Client: The target is prefoldin subunit 3 from Macrostomum lignano: MSAKSTAAAAATDEATESSTGIPACQFIEDVAAYLHRNGDQPVQEAIKDAEELYNKYKFMEQHFSTRRSRLRRQIPDLSNNLNAIEFLKSRQSKEFTTSFMLADNVYAKANVADCSKVGVWLGANVMLEYDLTEAEALLKKNLDSAETNLAELEKNLDFIKDQITTSEVNIARLYNHGVMLTKQARLTGAEA

The starting minibinder is: SNEEVKRLILFFLGSNTFLMLITEERIIIIDMKTGEVTVFPADDLEKAVEYLRSKGVDPRIIEQ

A model of the two together, with the target as the first chain:
Amino acid sequence: MSAKSTAAAAATDEATESSTGIPACQFIEDVAAYLHRNGDQPVQEAIKDAEELYNKYKFMEQHFSTRRSRLRRQIPDLSNNLNAIEFLKSRQSKEFTTSFMLADNVYAKANVADCSKVGVWLGANVMLEYDLTEAEALLKKNLDSAETNLAELEKNLDFIKDQITTSEVNIARLYNHGVMLTKQARLTGAEA
Amino acid sequence: SNEEVKRLILFFLGSNTFLMLITEERIIIIDMKTGEVTVFPADDLEKAVEYLRSKGVDPRIIEQ
């Protein structure tokens, strides 16, 4: 019966596919029965608990959405970087030239006869020398990993958004029940 | 005339790549997104680095 506690624990594991264990928010069909099952829980306490769960789902939604945005930016970058490597790989056994202007109407060519190894700037003040096959394999692996992670994030976001909707309905139903109890108490007290 | 490229370096910046070609006499930088070609003397690596920095690349000095 501790689905809320389990959901909170699972929600903190945001880095892996194991986050598929995010617990569902159970719809509260009968509020009175729900409160009774929880030891005749005061409705105001149940509202606070439901709001805490809602906030945990909202926090997870924001966190996963931020990660999704990062991956959506990275994937095109990786694809374009891979295109540059694939271009050089296609020219590996072929001479290619580029023209450049030295002065008005004076042009020269730079000939690249051997591009089997390249310096690659990786960021963070790191440059490594790779052969083109190693660079291609690295970028392909990173692209595949990013695409896989994005798919999992989108699945988790769809699930979390559904739980948010259910938790919003649960909070509304608990609140309405509390209003009903307050009105009932006033009517009973007025008769007395 | 053809200038032989001695060294080739890729700089990745987001969705763009800069290709640096180093010859005996020149450093040639190609913006692979736009096709723009910028040329510096081979002994003026500092200007080539400043150009890359102005494009948002934070390059280390070319590895020897």
């Amino acid at each position: 019966m501790s689905a809320k506690s389990t959901a909170a624990a699972a929600a903190t594991d945001e880095a892996t596919e194991s986050s598929t264990g995010i617990p569902a928010c159970q719809f509260i069909e009968d509020v009175a029965a729900y409160l009774h099952r929880n030891g005749d829980q005061p409705v105001q306490e149940a509202i606070k608990d439901a709001e805490e769960l809602y906030n945990k789902y909202k926090f997870m939604e924001q966190h996963f959405s931020t990660r999704r945005s990062r991956l959506r930016r990275q994937i095109p970058d990786l694809s374009n970087n891979l295109n540059a490597i694939e271009f050089l790989k296609s020219r590996q056994s072929k001479e290619f030239t580029t023209s450049f202007m030295l002065a008005d109407n004076v042009y020269a060519k730079a000939n690249v006869a051997d591009c089997s190894k390249v310096g690659v700037w990786l960021g963070a003040n790191v440059m490594l020398e790779y052969d083109l096959t190693e660079a291609e394999a690295l970028l392909k692996k990173n692209l595949d990993s990013a695409e896989t992670n994005l798919a999992e994030l989108e699945k988790n976001l769809d699930f979390i958004k559904d739980q948010i909707t259910t938790s919003e309905v649960n909070i509304a139903r608990l609140y309405n029940h509390g209003v009903m109890l307050t009105k009932q108490a006033r009517l009973t007290g007025a008769e007395a | 005339s053809n200038e032989e490229v001695k060294r080739l370096i890729l700089f990745f910046l987001g969705s763009n790549t800069f290709l640096m070609l180093i010859t005996e006499e020149r450093i040639i930088i190609i913006d692979m997104k736009t096709g723009e070609v910028t040329v510096f003397p081979a002994d003026d690596l500092e200007k080539a680095v400043e150009y890359l920095r102005s494009k948002g690349v934070d390059p280390r000095i070319i590895e020897q």

Every structure and binding verdict here comes from computation rather than experiment.

Quick check on L8M+F12L+T17I: predicted gain, loss, or wash?

Consultant: Gain. The starting binder has no reliable pose, but this candidate pairs its second strand with the target's backbone at G119, W121 and G123. Binder M8 rests against target V112, C115 and V118, L12 against N81, I85, V120 and L122, and I17 against N80 and A84. Hydrophobic side chains plausibly suit this largely nonpolar surface, though no substitution can take sole credit. This becomes the parent.

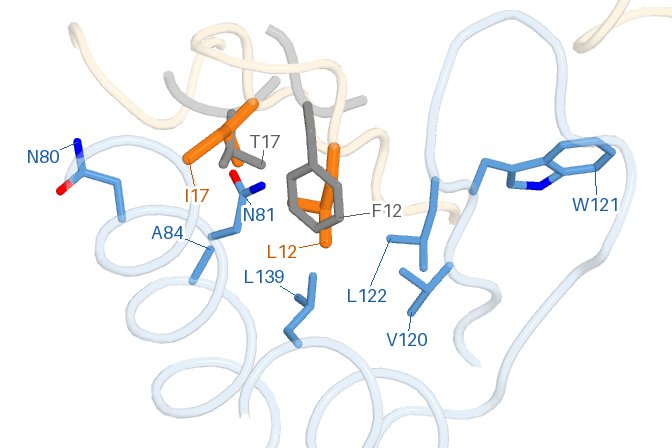
F12L+T17I near target N80, N81, A84 and V120, with old side chains gray, new ones orange and target residues blue. Each close-up shows one of several predicted models, with close polar atoms joined by dashes; the text follows the consensus of the predictions, so the two can differ.

Client: Tell me plainly whether R7L+L12H helps or harms predicted binding.

Consultant: Harms, badly, leaving no dependable pose. Leucine cannot keep R7's salt bridge to target E129, and histidine brings polarity to L12's greasy site.

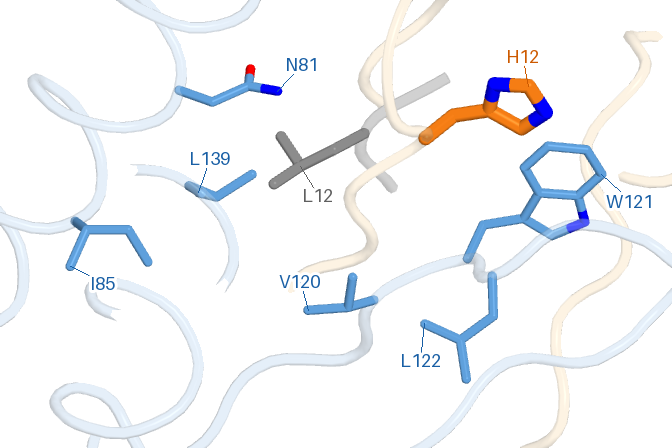
L12H beside target N81, I85, V120 and L122.

Client: Is E3D+V5I+F11L predicted to bind more strongly?

Consultant: No, it appears far weaker, with no credible placement. In the parent, E3 and V5 make backbone bonds to the target's K109–N111 stretch and F11 lies against target W121. These conservative substitutions offer no obvious culprit.

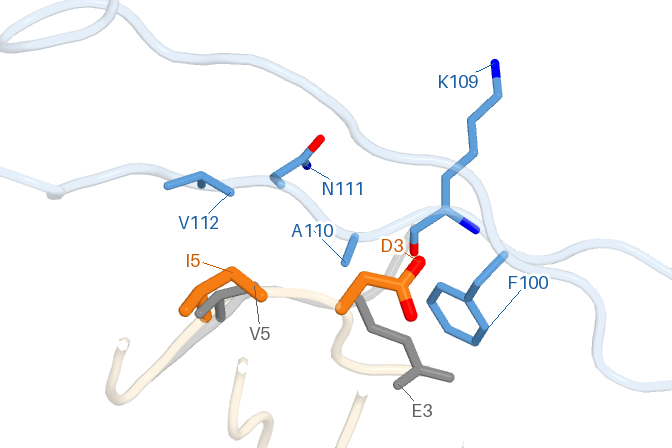
E3D+V5I near target K109, A110, N111 and V112.

Client: Label E3D+R60W as a predicted gain, loss, or neutral.

Consultant: Loss. W60 reaches target L78 and N81, where arginine had no lasting contact, but the binder shifts. D3 keeps the backbone bond to target K109 and loses N111, while M8 leaves target V118 and G119. The new packing apparently does not compensate.

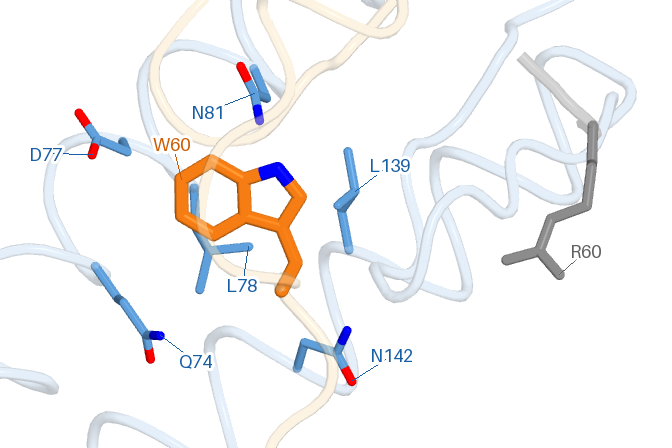
R60W near target L78 and N81, with the old binder overlaid on the new pose.

Client: Would you expect V5R+I9Y+Q64W to help engagement?

Consultant: No, it should hinder it severely, and the pose becomes uncertain. The parent's V5 touches target A110–V112, I9 touches W121 and Q64 touches M127. All three grow, so crowding is possible.

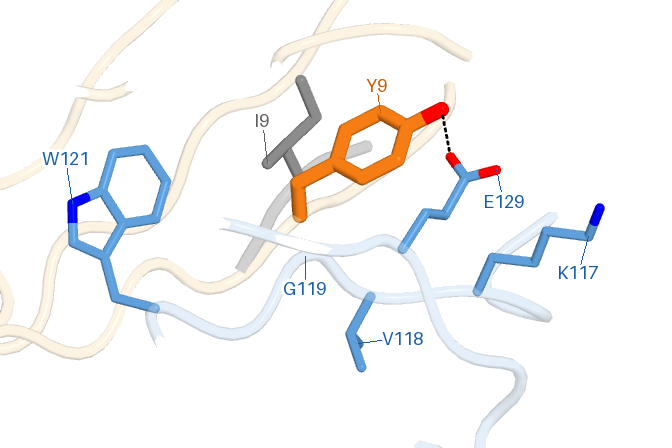
I9Y beside target V118, G119 and W121.

Client: L13K+M20L: predicted gain, loss, or wash?

Consultant: Gain. L13 rested on target G123, whereas K13 lies against A124 and hydrogen-bonds to its backbone, which leucine's side chain cannot do. That may explain it, although position 20, without steady target contact either way, could contribute. Both carry forward.

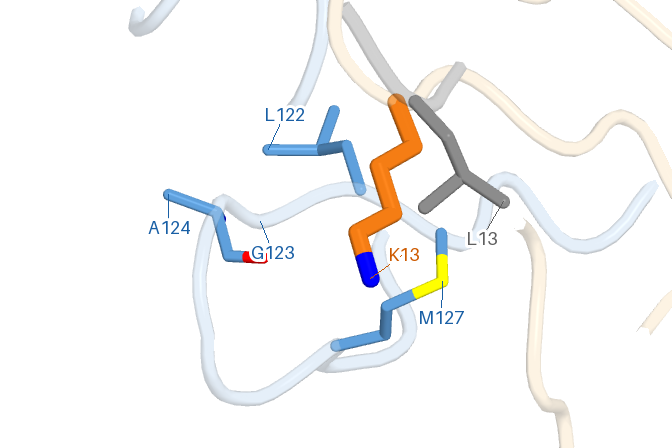
L13K near target G123 and A124.

Client: Does R26D+I28A+D58P help or harm in the prediction?

Consultant: Harms greatly, with no trustworthy pose. The parent's R26 covers target F100 and L102, and I28 also meets F100, while D58 makes no lasting contact. Shortening both covering side chains may leave that patch exposed.

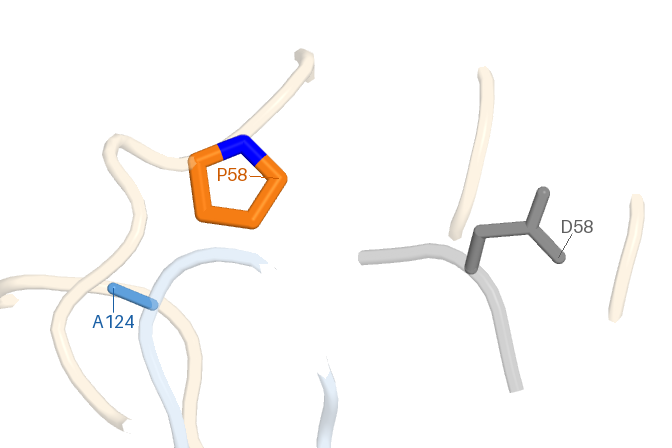
D58P near target A124, with the candidate overlaid on the parent's pose.

Client: Is I17V+R26M+E63K predicted to bind more strongly?

Consultant: No, it looks much weaker and lacks a settled pose. Valine trims I17's bulk against target N80 and A84, methionine removes R26's charge beside target F100 and L102, and E63 had no steady contact. Their effects cannot be separated.

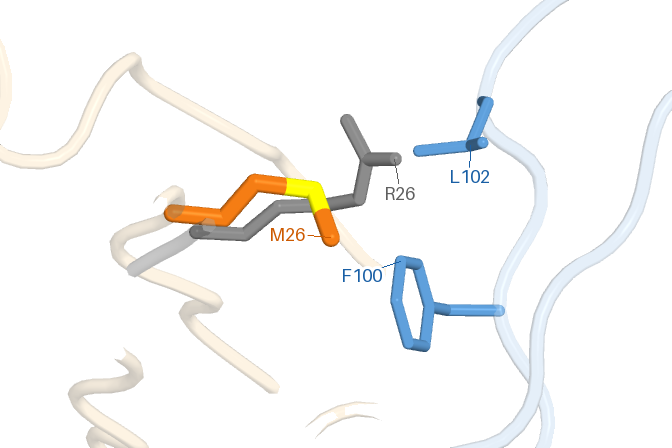
R26M beside target F100 and L102.

Client: How would you label I9V+K13R+E63A for predicted binding?

Consultant: A large loss. V9 gives up target W121 and only grazes V118 and G119. R13 meets W121 but forfeits lysine's bond to target A124, and position 63 stays uninvolved. Even similar side chains can make different contacts.

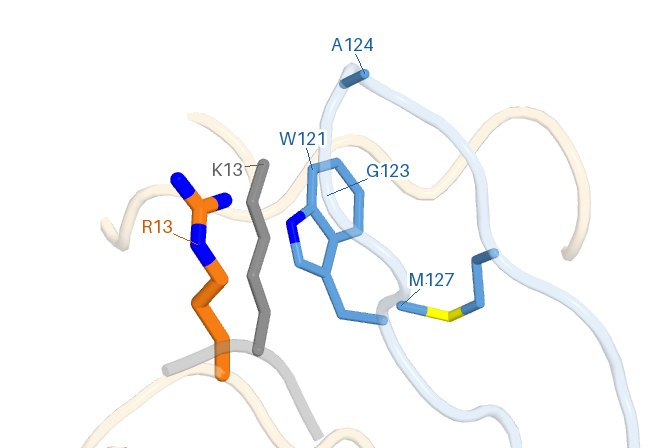
K13R among target W121, G123 and A124.

Client: Would you expect M8P+I17L+E25K to help?

Consultant: No, it should hinder engagement sharply, and no reliable pose emerges. M8 bonds to the backbone of target G119, and proline, lacking an amide hydrogen, suits strand pairing poorly. That is my suspect, though I17L also alters a contact with target N80 and A84. E25 had no steady partner.

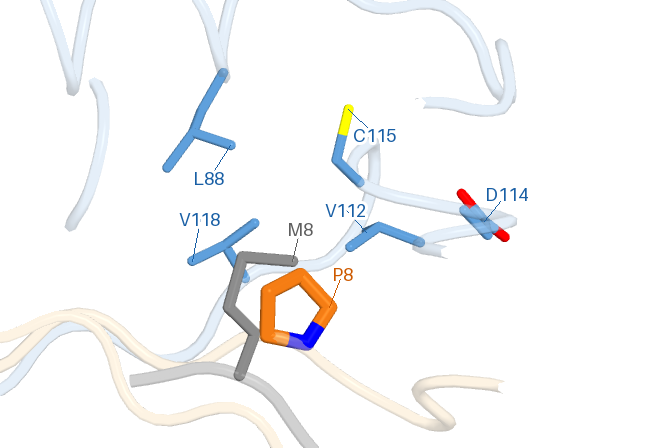
M8P near target V112, C115 and V118.

Client: Gain, loss, or wash predicted for L12T+I28W+I62V?

Consultant: A heavy loss, with placement uncertain. Threonine is smaller and more polar than L12 against target I85 and V120, tryptophan may crowd target F100, and valine shortens I62's reach toward target W121.

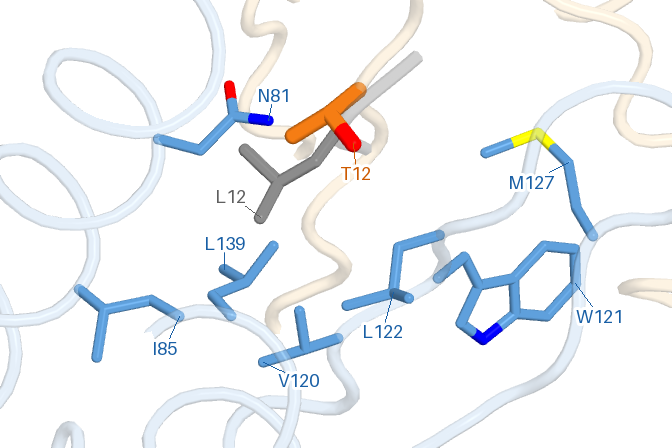
L12T near target I85, V120 and L122, with the candidate overlaid on the parent's pose.

Client: Plainly, is I9Y+G14R predicted to help or harm?

Consultant: Harm, considerably. Y9 lies on target G119 instead of W121, while R14, like glycine, merely brushes target D77 and N81. Losing the tryptophan contact may matter here, as may losing glycine's loop flexibility.

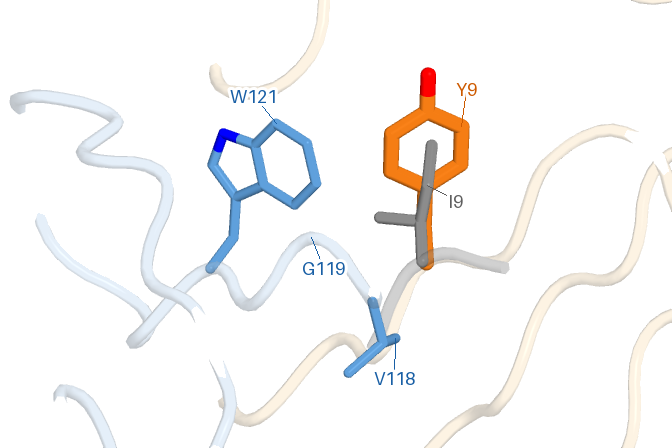
I9Y alongside target V118, G119 and W121.

Client: Is E3R+F11L+L12Y predicted to bind more strongly?

Consultant: No, far more weakly, without a convincing pose. R3 puts positive charge near target K109, L11 removes the ring against target W121 and M127, and Y12 may overfill leucine's site.

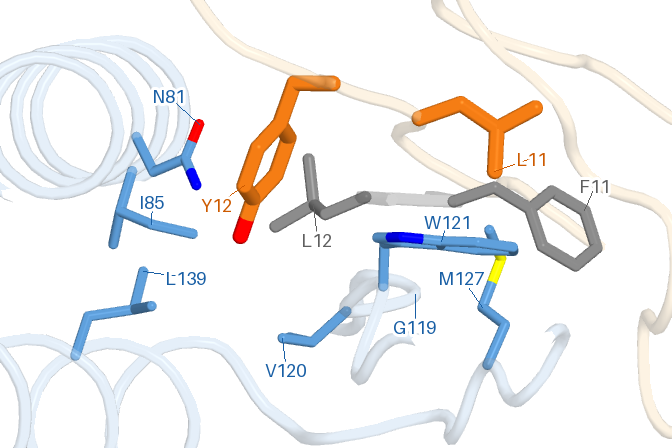
F11L+L12Y near target I85, V120, W121 and M127.

Client: What is the predicted label for F18L+D58P?

Consultant: Gain. Unlike aspartate, P58 nestles against target W121 and M127, plausibly a good match for its nonpolar ring. M8 adds target F96, while F11 leaves W121. Position 18 has no steady contact either way but could act through the fold. This is the new parent, so D58P's earlier loss may reflect its companions.

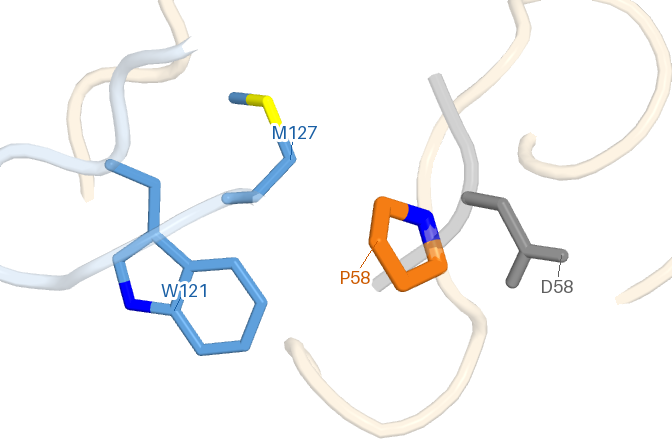
D58P beside target W121 and M127.

Client: Would you expect E3I+L12F+R60I to help?

Consultant: No, it should hinder greatly, and the pose is no longer dependable. E3 paired with target K109 and N111, and R60 only skimmed W121. Restoring F12 against target I85 and V120 fits a pattern: every replacement of L12 accompanies a loss, though never in isolation.

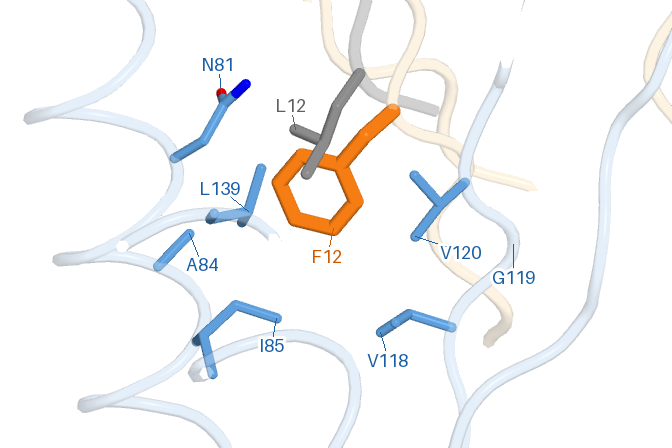
L12F near target N81, I85 and V120.

Client: R26D+V57I: predicted gain, loss, or wash?

Consultant: A large loss. D26 abandons target F100 and L102, probably being too short and polar to cover them, and I57, like valine, finds no steady partner. The strand pairing also slips, with binder L12 replacing M8 at target G119.

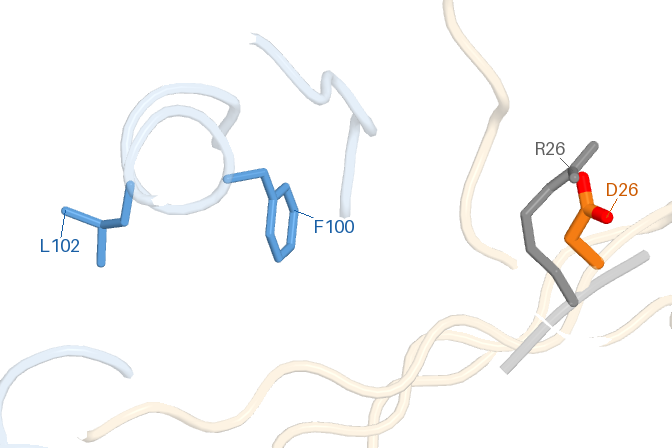
R26D beside target F100 and L102.

Client: Does N16L+I28A+V57I help or harm predicted binding?

Consultant: Helps. I57 now reaches target M127, A28 leaves F100 and only grazes L102, and position 16 still has no lasting contact. The binder shifts: M8 leaves target V118 and G119, and I9 leaves W121, but S1 and E3 gain backbone bonds to target Y107, and N2 meets K109. The new pairing may outweigh those losses. Since I28A and V57I also appear in losing candidates, context evidently matters. All three are kept.

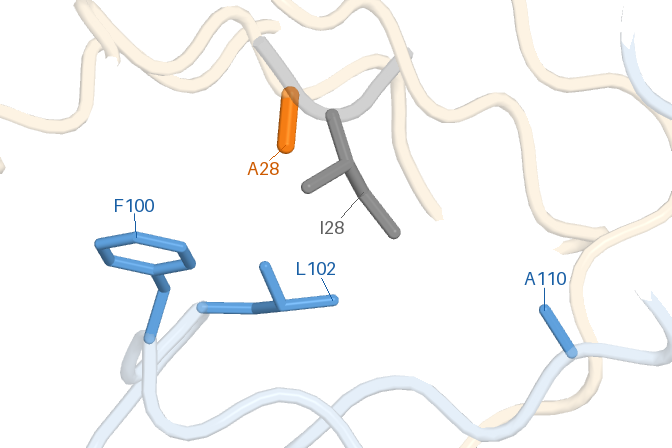
I28A near target F100, L102 and A110.

Client: Which design is best overall?

Consultant: That last candidate, with a confidently modelled interface and far better predicted binding than the start: SNEEVKRMILFLKGSLILLLLITEERIAIIDMKTGEVTVFPADDLEKAVEYLRSKGIPPRIIEQ

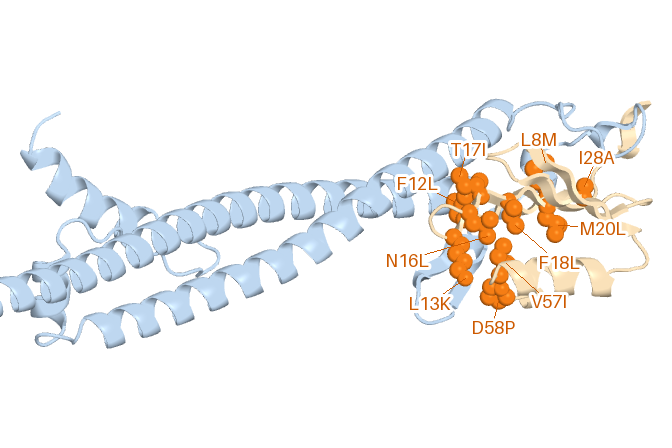
The final complex, target pale blue and binder pale orange, with side chains changed from the start as orange spheres.

Client: What does this target want from a binder?

Consultant: The predictions favor backbone pairing along two target stretches: binder S1, E3 and V5 with target N105–K109, and binder M8, L10 and L12 with target C115–W121. Those last three need flexible or branched hydrophobic side chains, with M8 against target L88 and F96, and both leucines against I85 and V118.

Two further patches favor nonpolar cover. Target W121 and M127 take binder F11, I57, P58, I61 and the long chain of K13. Target F100 and L102 take binder I30, M32, V37, V39 and R26, whose long side chain seems preferable to aspartate.

The predictions discourage proline in the pairing strand, polar or aromatic residues at binder position 12, and replacing R26. These cautions remain inferences, because every candidate combines substitutions.